A tryptophan, the very last residue of the chain, lay at the edge of an acid-rich site on the target, a DUF6894 domain-containing protein from Methylobacterium. Facing it was an antibody Fv.

Target sequence: MASNFYFDLRGSRTVIIDQEGIVAKDLNEAIVEALAALREMRASGELDEFGDGWKLAIRDDKGVVQKAFSIW

Starting Fv: VH: QVQLVQSGAEVKKPGSSVKVSCKASGGTFLGYAMHWVRQAPGQGLEYLGYIMPRFDYTNYNEKFKGRVTITADKSTSTAYMELSSLRSEDTAVYYCARDTYEVDGTLTDYWGQGTMVTVSS VL: DVVMTQSPLSLPVTLGQPASISCRSSQSLLSRDGDNSLYWFQQRPGQSPRRLIYKASNRDSGVPDRFSGSGSGTDFTLKISRVEAEDVGVYYCMQRVQSPYTFGQGTKLEIK

This is the structural model for those sequences.
């Protein structure tokens, strides 16, 4: 059953909340989408000013962080 | 195909404000960044800042701190750049721009047509 | 701010000949993933800018292969192997390693 997932940018003291989210059938599909988003953001240079401690976190529709990736 | 269409030219008095719109069509508006760049007549390019509409997250060139506000309206796929306390040196063409990812894994960019803002007394 | 310095600022070129534009940054443009956060733009007369090269050496979609970028760290070059009439315009380098993003002064390419 499809549900909403959110891709937040999380630093040590700051969280930048994904306002839109995506619909995915499960966490595995959400992970694929999150890694694609990271690749695009790295390539465009959008992440270049964010530090090494930042992560892209996959948050489910209950607000639980299920997975997180270092943006670098 | 992505297209960025900007609002029309404006003539403003010093001390006033201008708000330039940039409507995106084709592709996704909730991509990661919309950039704003300006070019004074006969001059080079100067970066103003960006918004990541997905996150409602902005980053501004400190040179414009307190005078520039960048926003987005997701329902109309439109980004806005507002510059306040206008001065004659703010006379420029203002551009919006964004990157998109092509199917073959390469990037391309798209630019609006530019909006001439003239500040004169 | 990262200062971007282009040379030459004016580049008259004979049609069909190569052209080379240098860009130097006041600090390294290497990002954390090892890519150089250096971009090249072309602005033809009366037009909006268009990116030619991203991450120092990658051509944007639809950019002719006569355009190439090279360099690393603080020294970068845009080359045009054979200049054509439509290449007339101003060329800018830009960095995105640090806010505020900054451009070089521009190099005006003209046909002699």
């Amino acid at each position: 059953m499809a549900s909403n997932f959110y891709f937040d940018l999380r630093g040590s003291r700051t969280v930048i909340i994904d306002q839109e989210g995506i619909v995915a059938k499960d966490l595995n599909e959400a992970i694929v989408e999150a890694l694609a988003a990271l690749r695009e953001m790295r390539a465009s240079g959008e992440l270049d000013e964010f530090g090494d401690g930042w992560k892209l976190a996959i948050r489910d529709d209950k607000g639980v962080v299920q997975k997180a990736f270092s943006i670098w | 195909q992505v297209q960025l269409v900007q609002s029309g030219a404006e003539v403003k008095k010093p001390g006033s404000s201008v708000k330039v719109s940039c409507k995106a069509s084709g592709g996704t508006f909730l991509g990661y960044a919309m950039h704003w760049v300006r070019q004074a007549p006969g001059q080079g390019l100067e970066y103003l800042g960006y918004i990541m509409p997905r996150f409602d997250y902005t980053n501004y060139n400190e040179k414009f701190k307190g005078r520039v506000t960048i926003t987005a309206d997701k329902s109309t796929s439109t980004a806005y750049m507002e510059l306040s306390s206008l001065r004659s040196e703010d006379t420029a063409v203002y551009y919006c721009a964004r990157d998109t990812y092509e199917v073959d894994g390469t990037l391309t960019d798209y630019w609006g047509q530019g909006t001439m803002v003239t500040v004169s007394s | 701010d990262v200062v971007m310095t282009q040379s030459p600022l004016s580049l008259p070129v004979t049609l069909g000949q190569p052209a080379s534009i240098s860009c130097r940054s006041s600090q390294s443009l290497l990002s954390r993933d090892g890519d150089n956060s250096l971009y090249w733009f072309q602005q033809r007369p009366g037009q909006s800018p268009r990116r030619l090269i991203y991450k120092a050496s990658n051509r944007d979609s639809g950019v002719p292969d006569r355009f190439s970028g090279s360099g690393s760290g603080t020294d970068f070059t845009l080359k045009i192997s054979r200049v054509e009439a439509e290449d007339v315009g101003v060329y800018y380098c830009m960095q995105r390693v640090q806010s505020p993003y900054t451009f070089g002064q521009g190099t005006k390419l003209e046909i002699k």

All structures, and every verdict on whether binding grew, shrank or held, came from computation rather than measurement. Each step mutated the best design so far, the incumbent. Antibody residues are labelled VH or VL and numbered sequentially along each chain.

Step 1, VH Tyr50Val, replaced a CDR-H2 ring that lay against target Glu49 and hydrogen-bonded to it. Predicted affinity fell sharply, and no reliable pose emerged. Valine probably lacked both the reach and the polar group to engage that carboxylate.

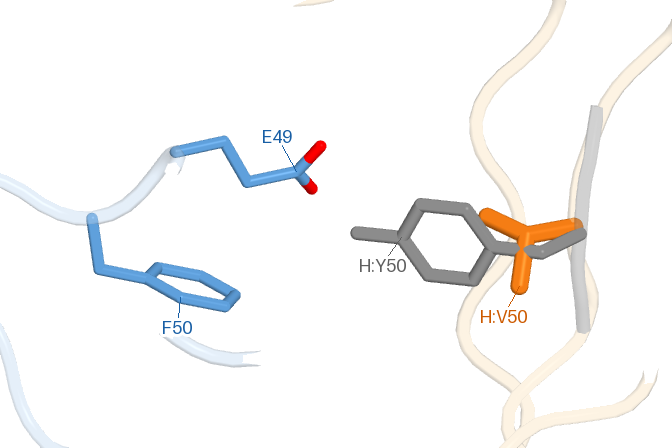
VH Tyr50Val beside target Glu49 and Phe50, with the old side chain gray, the new one orange and target residues blue. Throughout, dashed lines are the polar contacts of just the one model drawn; the text goes by what most predictions agree on, which may be fewer bonds.

Step 2 was VH Arg54Tyr. This CDR-H2 arginine made a salt bridge with target Asp18, touched Glu20 and shared a backbone hydrogen bond with Gln19. Predicted binding was greatly reduced. The complex could not be modelled with confidence, but removing a positive charge from an acidic loop was a plausible cause.

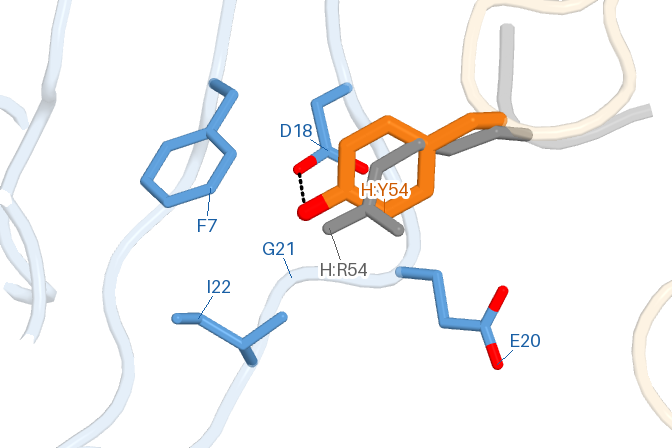
VH Arg54Tyr near target Asp18 and Glu20.

Step 3, VL Arg32Asn/Ser37Asp, changed CDR-L1. The arginine contacted target Gly51 and Trp72 and formed a salt bridge with Asp52, while the serine hydrogen-bonded to target Asp48. Predicted affinity fell, leaving the pose uncertain. An aspartate beside target Asp48 may have been repelled, though the two mutations' effects could not be separated.

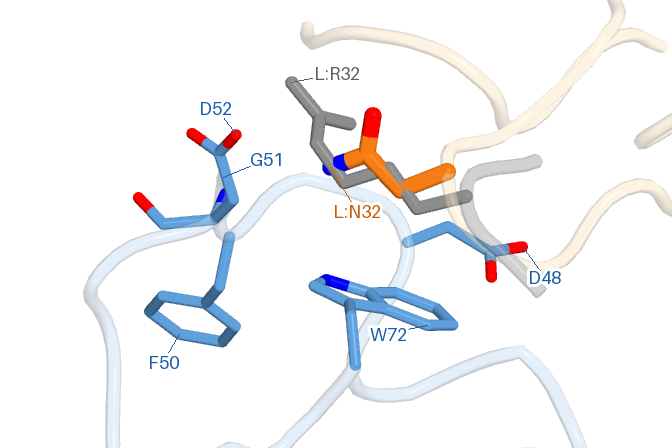
VL Arg32Asn with target Gly51, Asp52 and Trp72.

In step 4, VL Tyr101Trp enlarged a CDR-L3 residue that hydrogen-bonded to target Glu49. Predicted binding was reduced. The tryptophan only grazed target Gly45, and the missing hydrogen bond was a likely cost. Elsewhere, VH Tyr32 lost target Ala37 and Met41, while VH Lys74 gained a salt bridge to target Glu20.

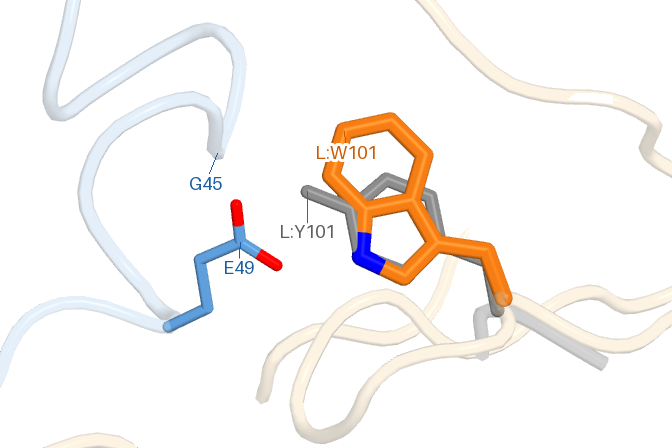
VL Tyr101Trp beside target Gly45 and Glu49.

Step 5, VL Lys55Glu, reversed a charge in CDR-L2. The lysine paired with target Asp48, hydrogen-bonded to the Arg42 backbone and rested on Ala43. A large fall in predicted affinity followed, with no dependable pose. Glutamate could not donate that hydrogen bond and presumably repelled the aspartate.

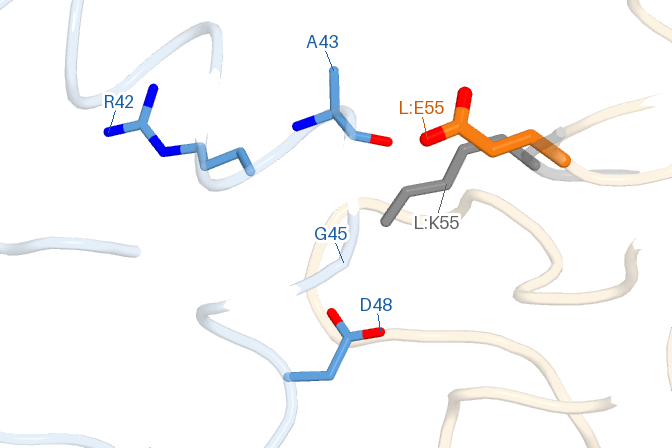
VL Lys55Glu near target Arg42, Ala43 and Asp48.

Step 6 combined VH Tyr57Leu/VL Arg32Asp. The CDR-H2 tyrosine lay against target Ile16 and Phe50, and the arginine was the partner of target Asp52. Predicted binding was much reduced, and the pose was unresolved. Lost aromatic packing, a new acid beside an acidic target residue, or both could have been responsible.

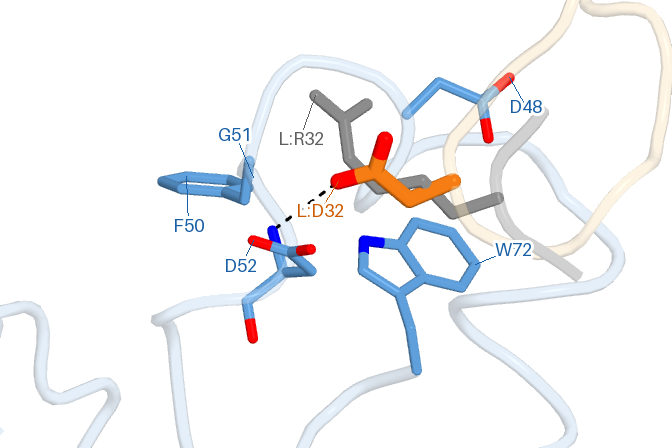
VL Arg32Asp with target Asp48, Asp52 and Trp72.

Step 7, VH Tyr32Phe, removed the hydroxyl from a CDR-H1 residue touching target Ala37, Met41 and Glu46. Predicted binding was essentially unchanged, so the starting Fv remained the incumbent. Phenylalanine met target Glu40, Ser44 and Glu46, suggesting that the ring could serve without its hydroxyl.

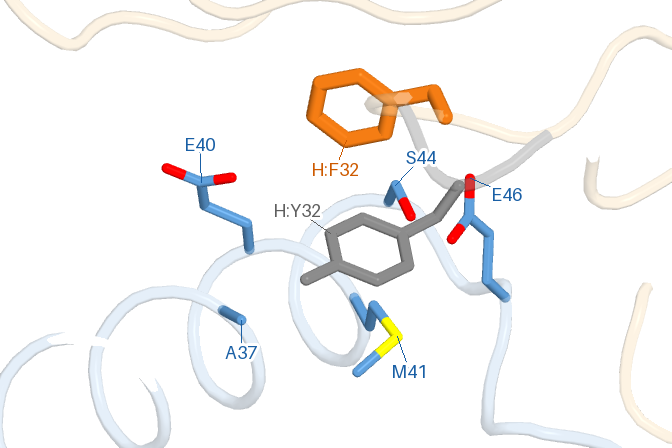
VH Tyr32Phe among target Ala37, Glu40, Met41, Ser44 and Glu46.

Step 8 was VH Tyr32Phe/Phe55Leu, which also altered a CDR-H2 ring seated on target Leu9, Ile16 and Asp18. Predicted affinity dropped steeply, without a trustworthy pose. Because VH Tyr32Phe alone had been neutral, the leucine was the likelier cause, perhaps filling this largely hydrophobic patch less well.

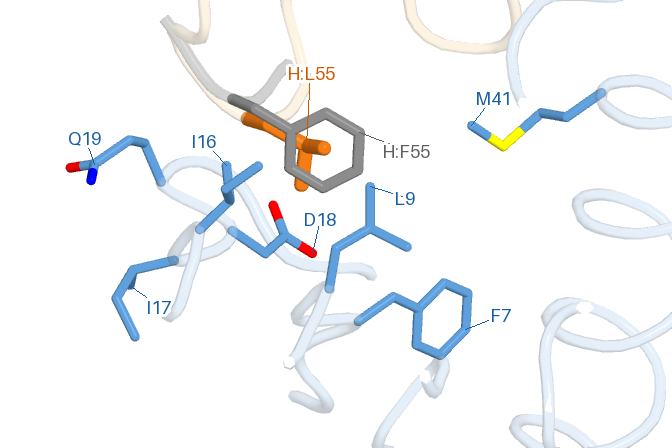
VH Phe55Leu near target Leu9, Ile16 and Asp18.

Step 9, VH Tyr50Phe/Tyr57Lys, took away the hydroxyl at target Glu49 and the ring against target Ile16 and Phe50. Predicted binding was strongly reduced. No convincing pose was found, and either a lost hydrogen bond or a charge beside nonpolar residues might have explained the result.

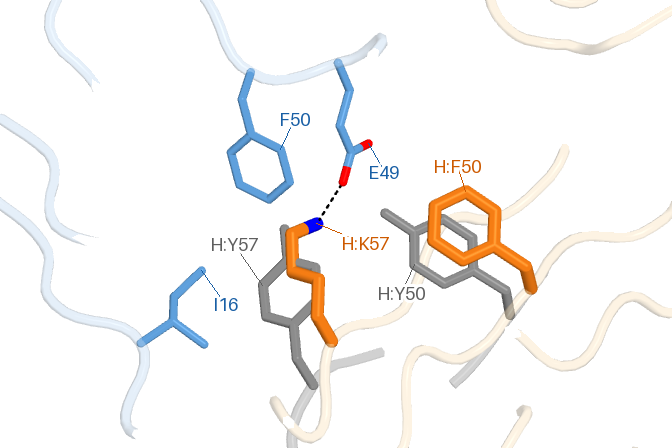
VH Tyr50Phe/Tyr57Lys with target Ile16, Glu49 and Phe50.

Step 10, VL Lys55His, revisited the lysine contacting target Arg42, Ala43 and Asp48. Predicted affinity fell a long way, and the pose was again in doubt. Histidine is shorter and mostly neutral, so this result and step 5 together suggested a need for a long, positive side chain.

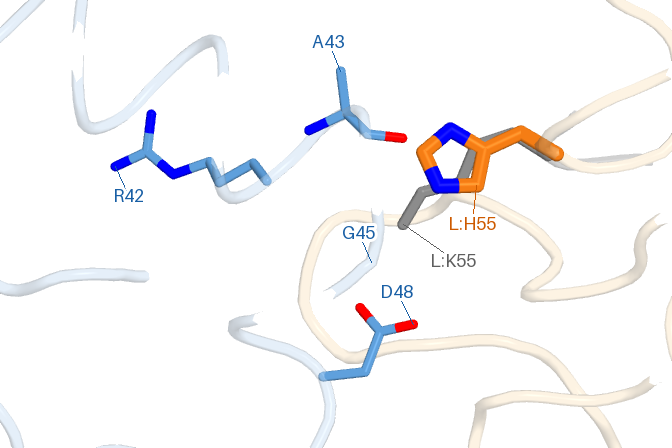
VL Lys55His beside target Arg42, Ala43 and Asp48.

Step 11, VH Arg54Gly/Gly105Gln, changed the partner of target Asp18 and a CDR-H3 glycine that just brushed target Arg39. Predicted binding was greatly reduced, with no reliable structure to inspect. Losing the salt bridge would fit step 2, although the glutamine may also have contributed.

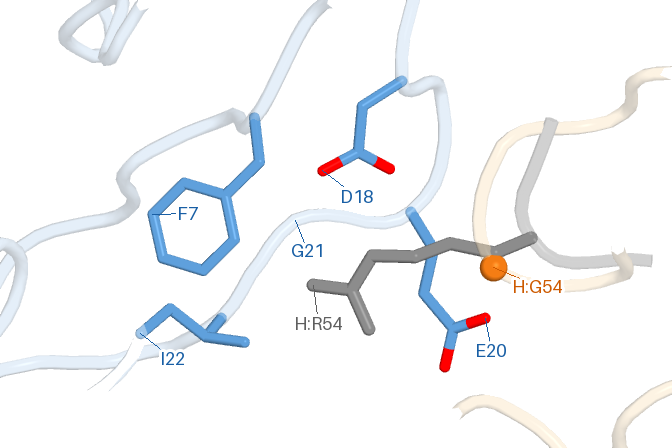
VH Arg54Gly near target Asp18 and Glu20.

Step 12, VH Met52Trp, replaced a CDR-H2 residue in only faint contact with target Met41 and Glu46. Predicted affinity rose, and this design became the incumbent. Tryptophan packed against both residues and reached target Leu9, probably filling space that methionine had left open. VL Tyr39 gained a hydrogen bond to target Asp48, and VL Tyr101 settled against target Glu49. Meanwhile, VH Tyr32 lost its packing with target Ala37 and Met41, as did VL Lys55 with target Ala43.

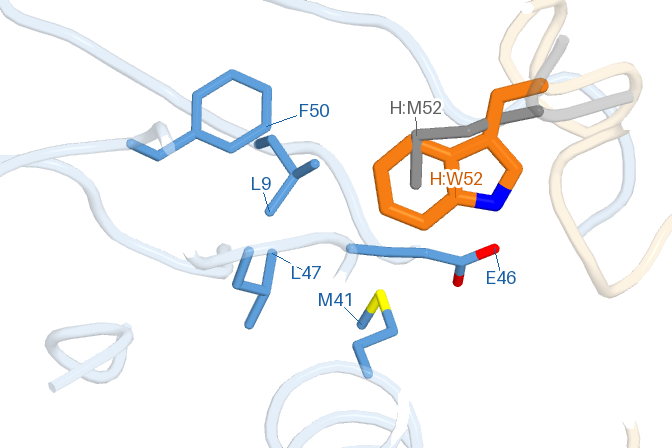
VH Met52Trp among target Leu9, Met41 and Glu46.

Step 13 added VL Ser31Leu, at a CDR-L1 position with no consistent target contact. Predicted binding was greatly improved, and the mutation was carried forward. Leucine lay against target Asp48 and the terminal Trp72. Covering part of that indole with a nonpolar side chain was the likely benefit, obtained without giving up any steady contact from the serine.

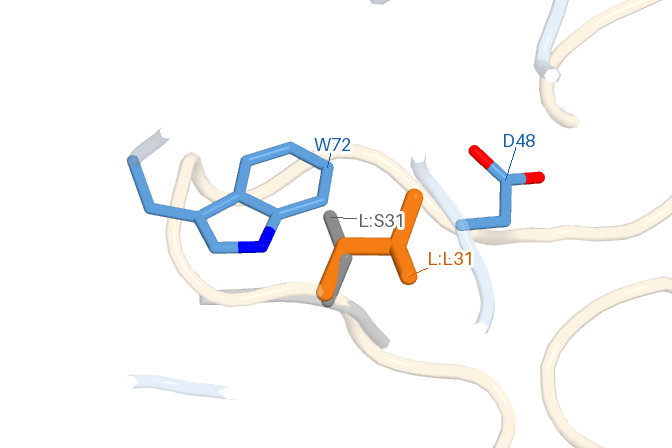
VL Ser31Leu beside target Asp48 and Trp72.

Step 14 was VH Leu30Ser/VL Arg32Gly. The CDR-H1 leucine touched target Glu20, while the arginine still rested on target Trp72 and paired with Asp52. Predicted affinity rose, and both mutations entered the incumbent. Serine hydrogen-bonded to target Glu20, which also gained a salt bridge from framework VH Lys74, and VH Phe55 reached target Met41. Glycine kept only marginal contact with the arginine's former partners. A more polar setting for the glutamate may have helped, but neither mutation was tested alone. The arginine was evidently dispensable here, so its loss need not have explained steps 3 and 6.

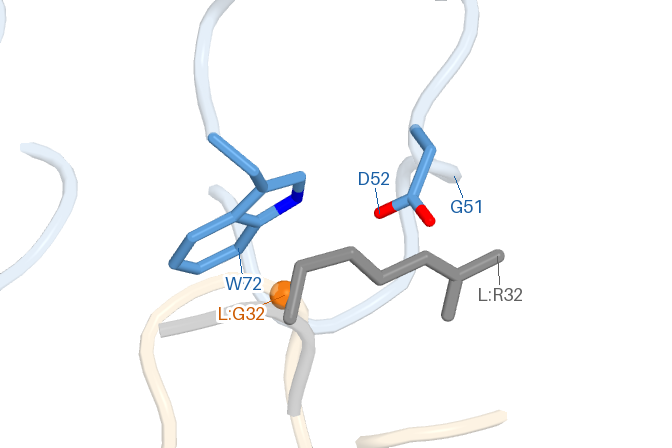
VL Arg32Gly with target Gly51, Asp52 and Trp72.

Step 15 tried VH Tyr32Phe in this new background, where the tyrosine only skimmed target Glu40 and Glu46. Predicted binding stayed about the same, and the incumbent was retained. Phenylalanine packed against target Ser44 and Glu46, again implying that the hydroxyl mattered little.

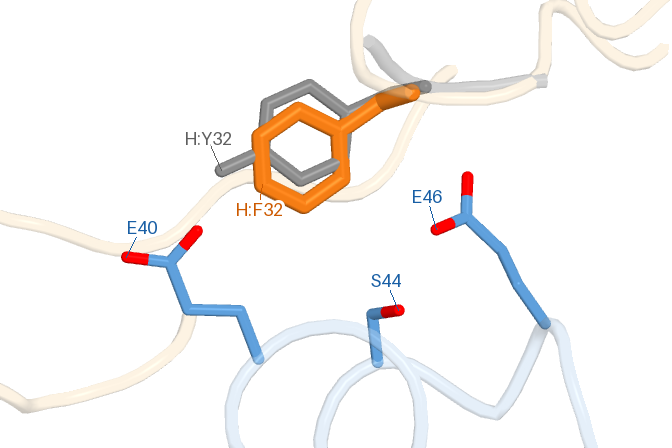
VH Tyr32Phe near target Glu40, Ser44 and Glu46.

The best design overall carried VH Leu30Ser/Met52Trp and VL Ser31Leu/Arg32Gly. Its predicted binding was far better than that of the starting Fv, and its interface was modelled with confidence.

Final Fv: VH: QVQLVQSGAEVKKPGSSVKVSCKASGGTFSGYAMHWVRQAPGQGLEYLGYIWPRFDYTNYNEKFKGRVTITADKSTSTAYMELSSLRSEDTAVYYCARDTYEVDGTLTDYWGQGTMVTVSS VL: DVVMTQSPLSLPVTLGQPASISCRSSQSLLLGDGDNSLYWFQQRPGQSPRRLIYKASNRDSGVPDRFSGSGSGTDFTLKISRVEAEDVGVYYCMQRVQSPYTFGQGTKLEIK

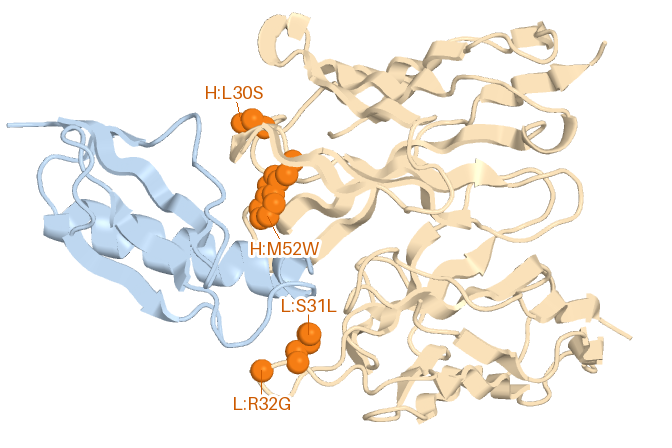
The whole final complex, with the target pale blue, the Fv pale orange and the side chains that differ from the start as orange spheres.

The predictions favored a binder that met this target's acids with positive charges and hydrogen-bond donors. VH Arg54 paired with target Asp18, and VL Lys55 with target Asp48, supported by VL Ser37 and Tyr39. Tyrosines at VH 50 and VL 101 held target Glu49, while VH Ser30 and Lys74 engaged target Glu20.

They also favored substantial side chains over the nonpolar patches: the aromatic VH Trp52, Phe55 and Tyr57 across target Leu9, Ile16, Met41 and Phe50, and VL Leu31 against target Trp72. The case for VH Tyr57 was less certain, since it was only changed alongside other residues. Both single mutations that improved predicted binding added hydrophobic bulk where there had been little or no contact. VH 32 accepted either tyrosine or phenylalanine, and VL 32 could be glycine in the final background. The changes to avoid, by these predictions, were removing the positive charge at VH 54 or VL 55, replacing the tyrosines at target Glu49, shrinking the CDR-H2 aromatics and, probably, placing new acids near target Asp48 and Asp52.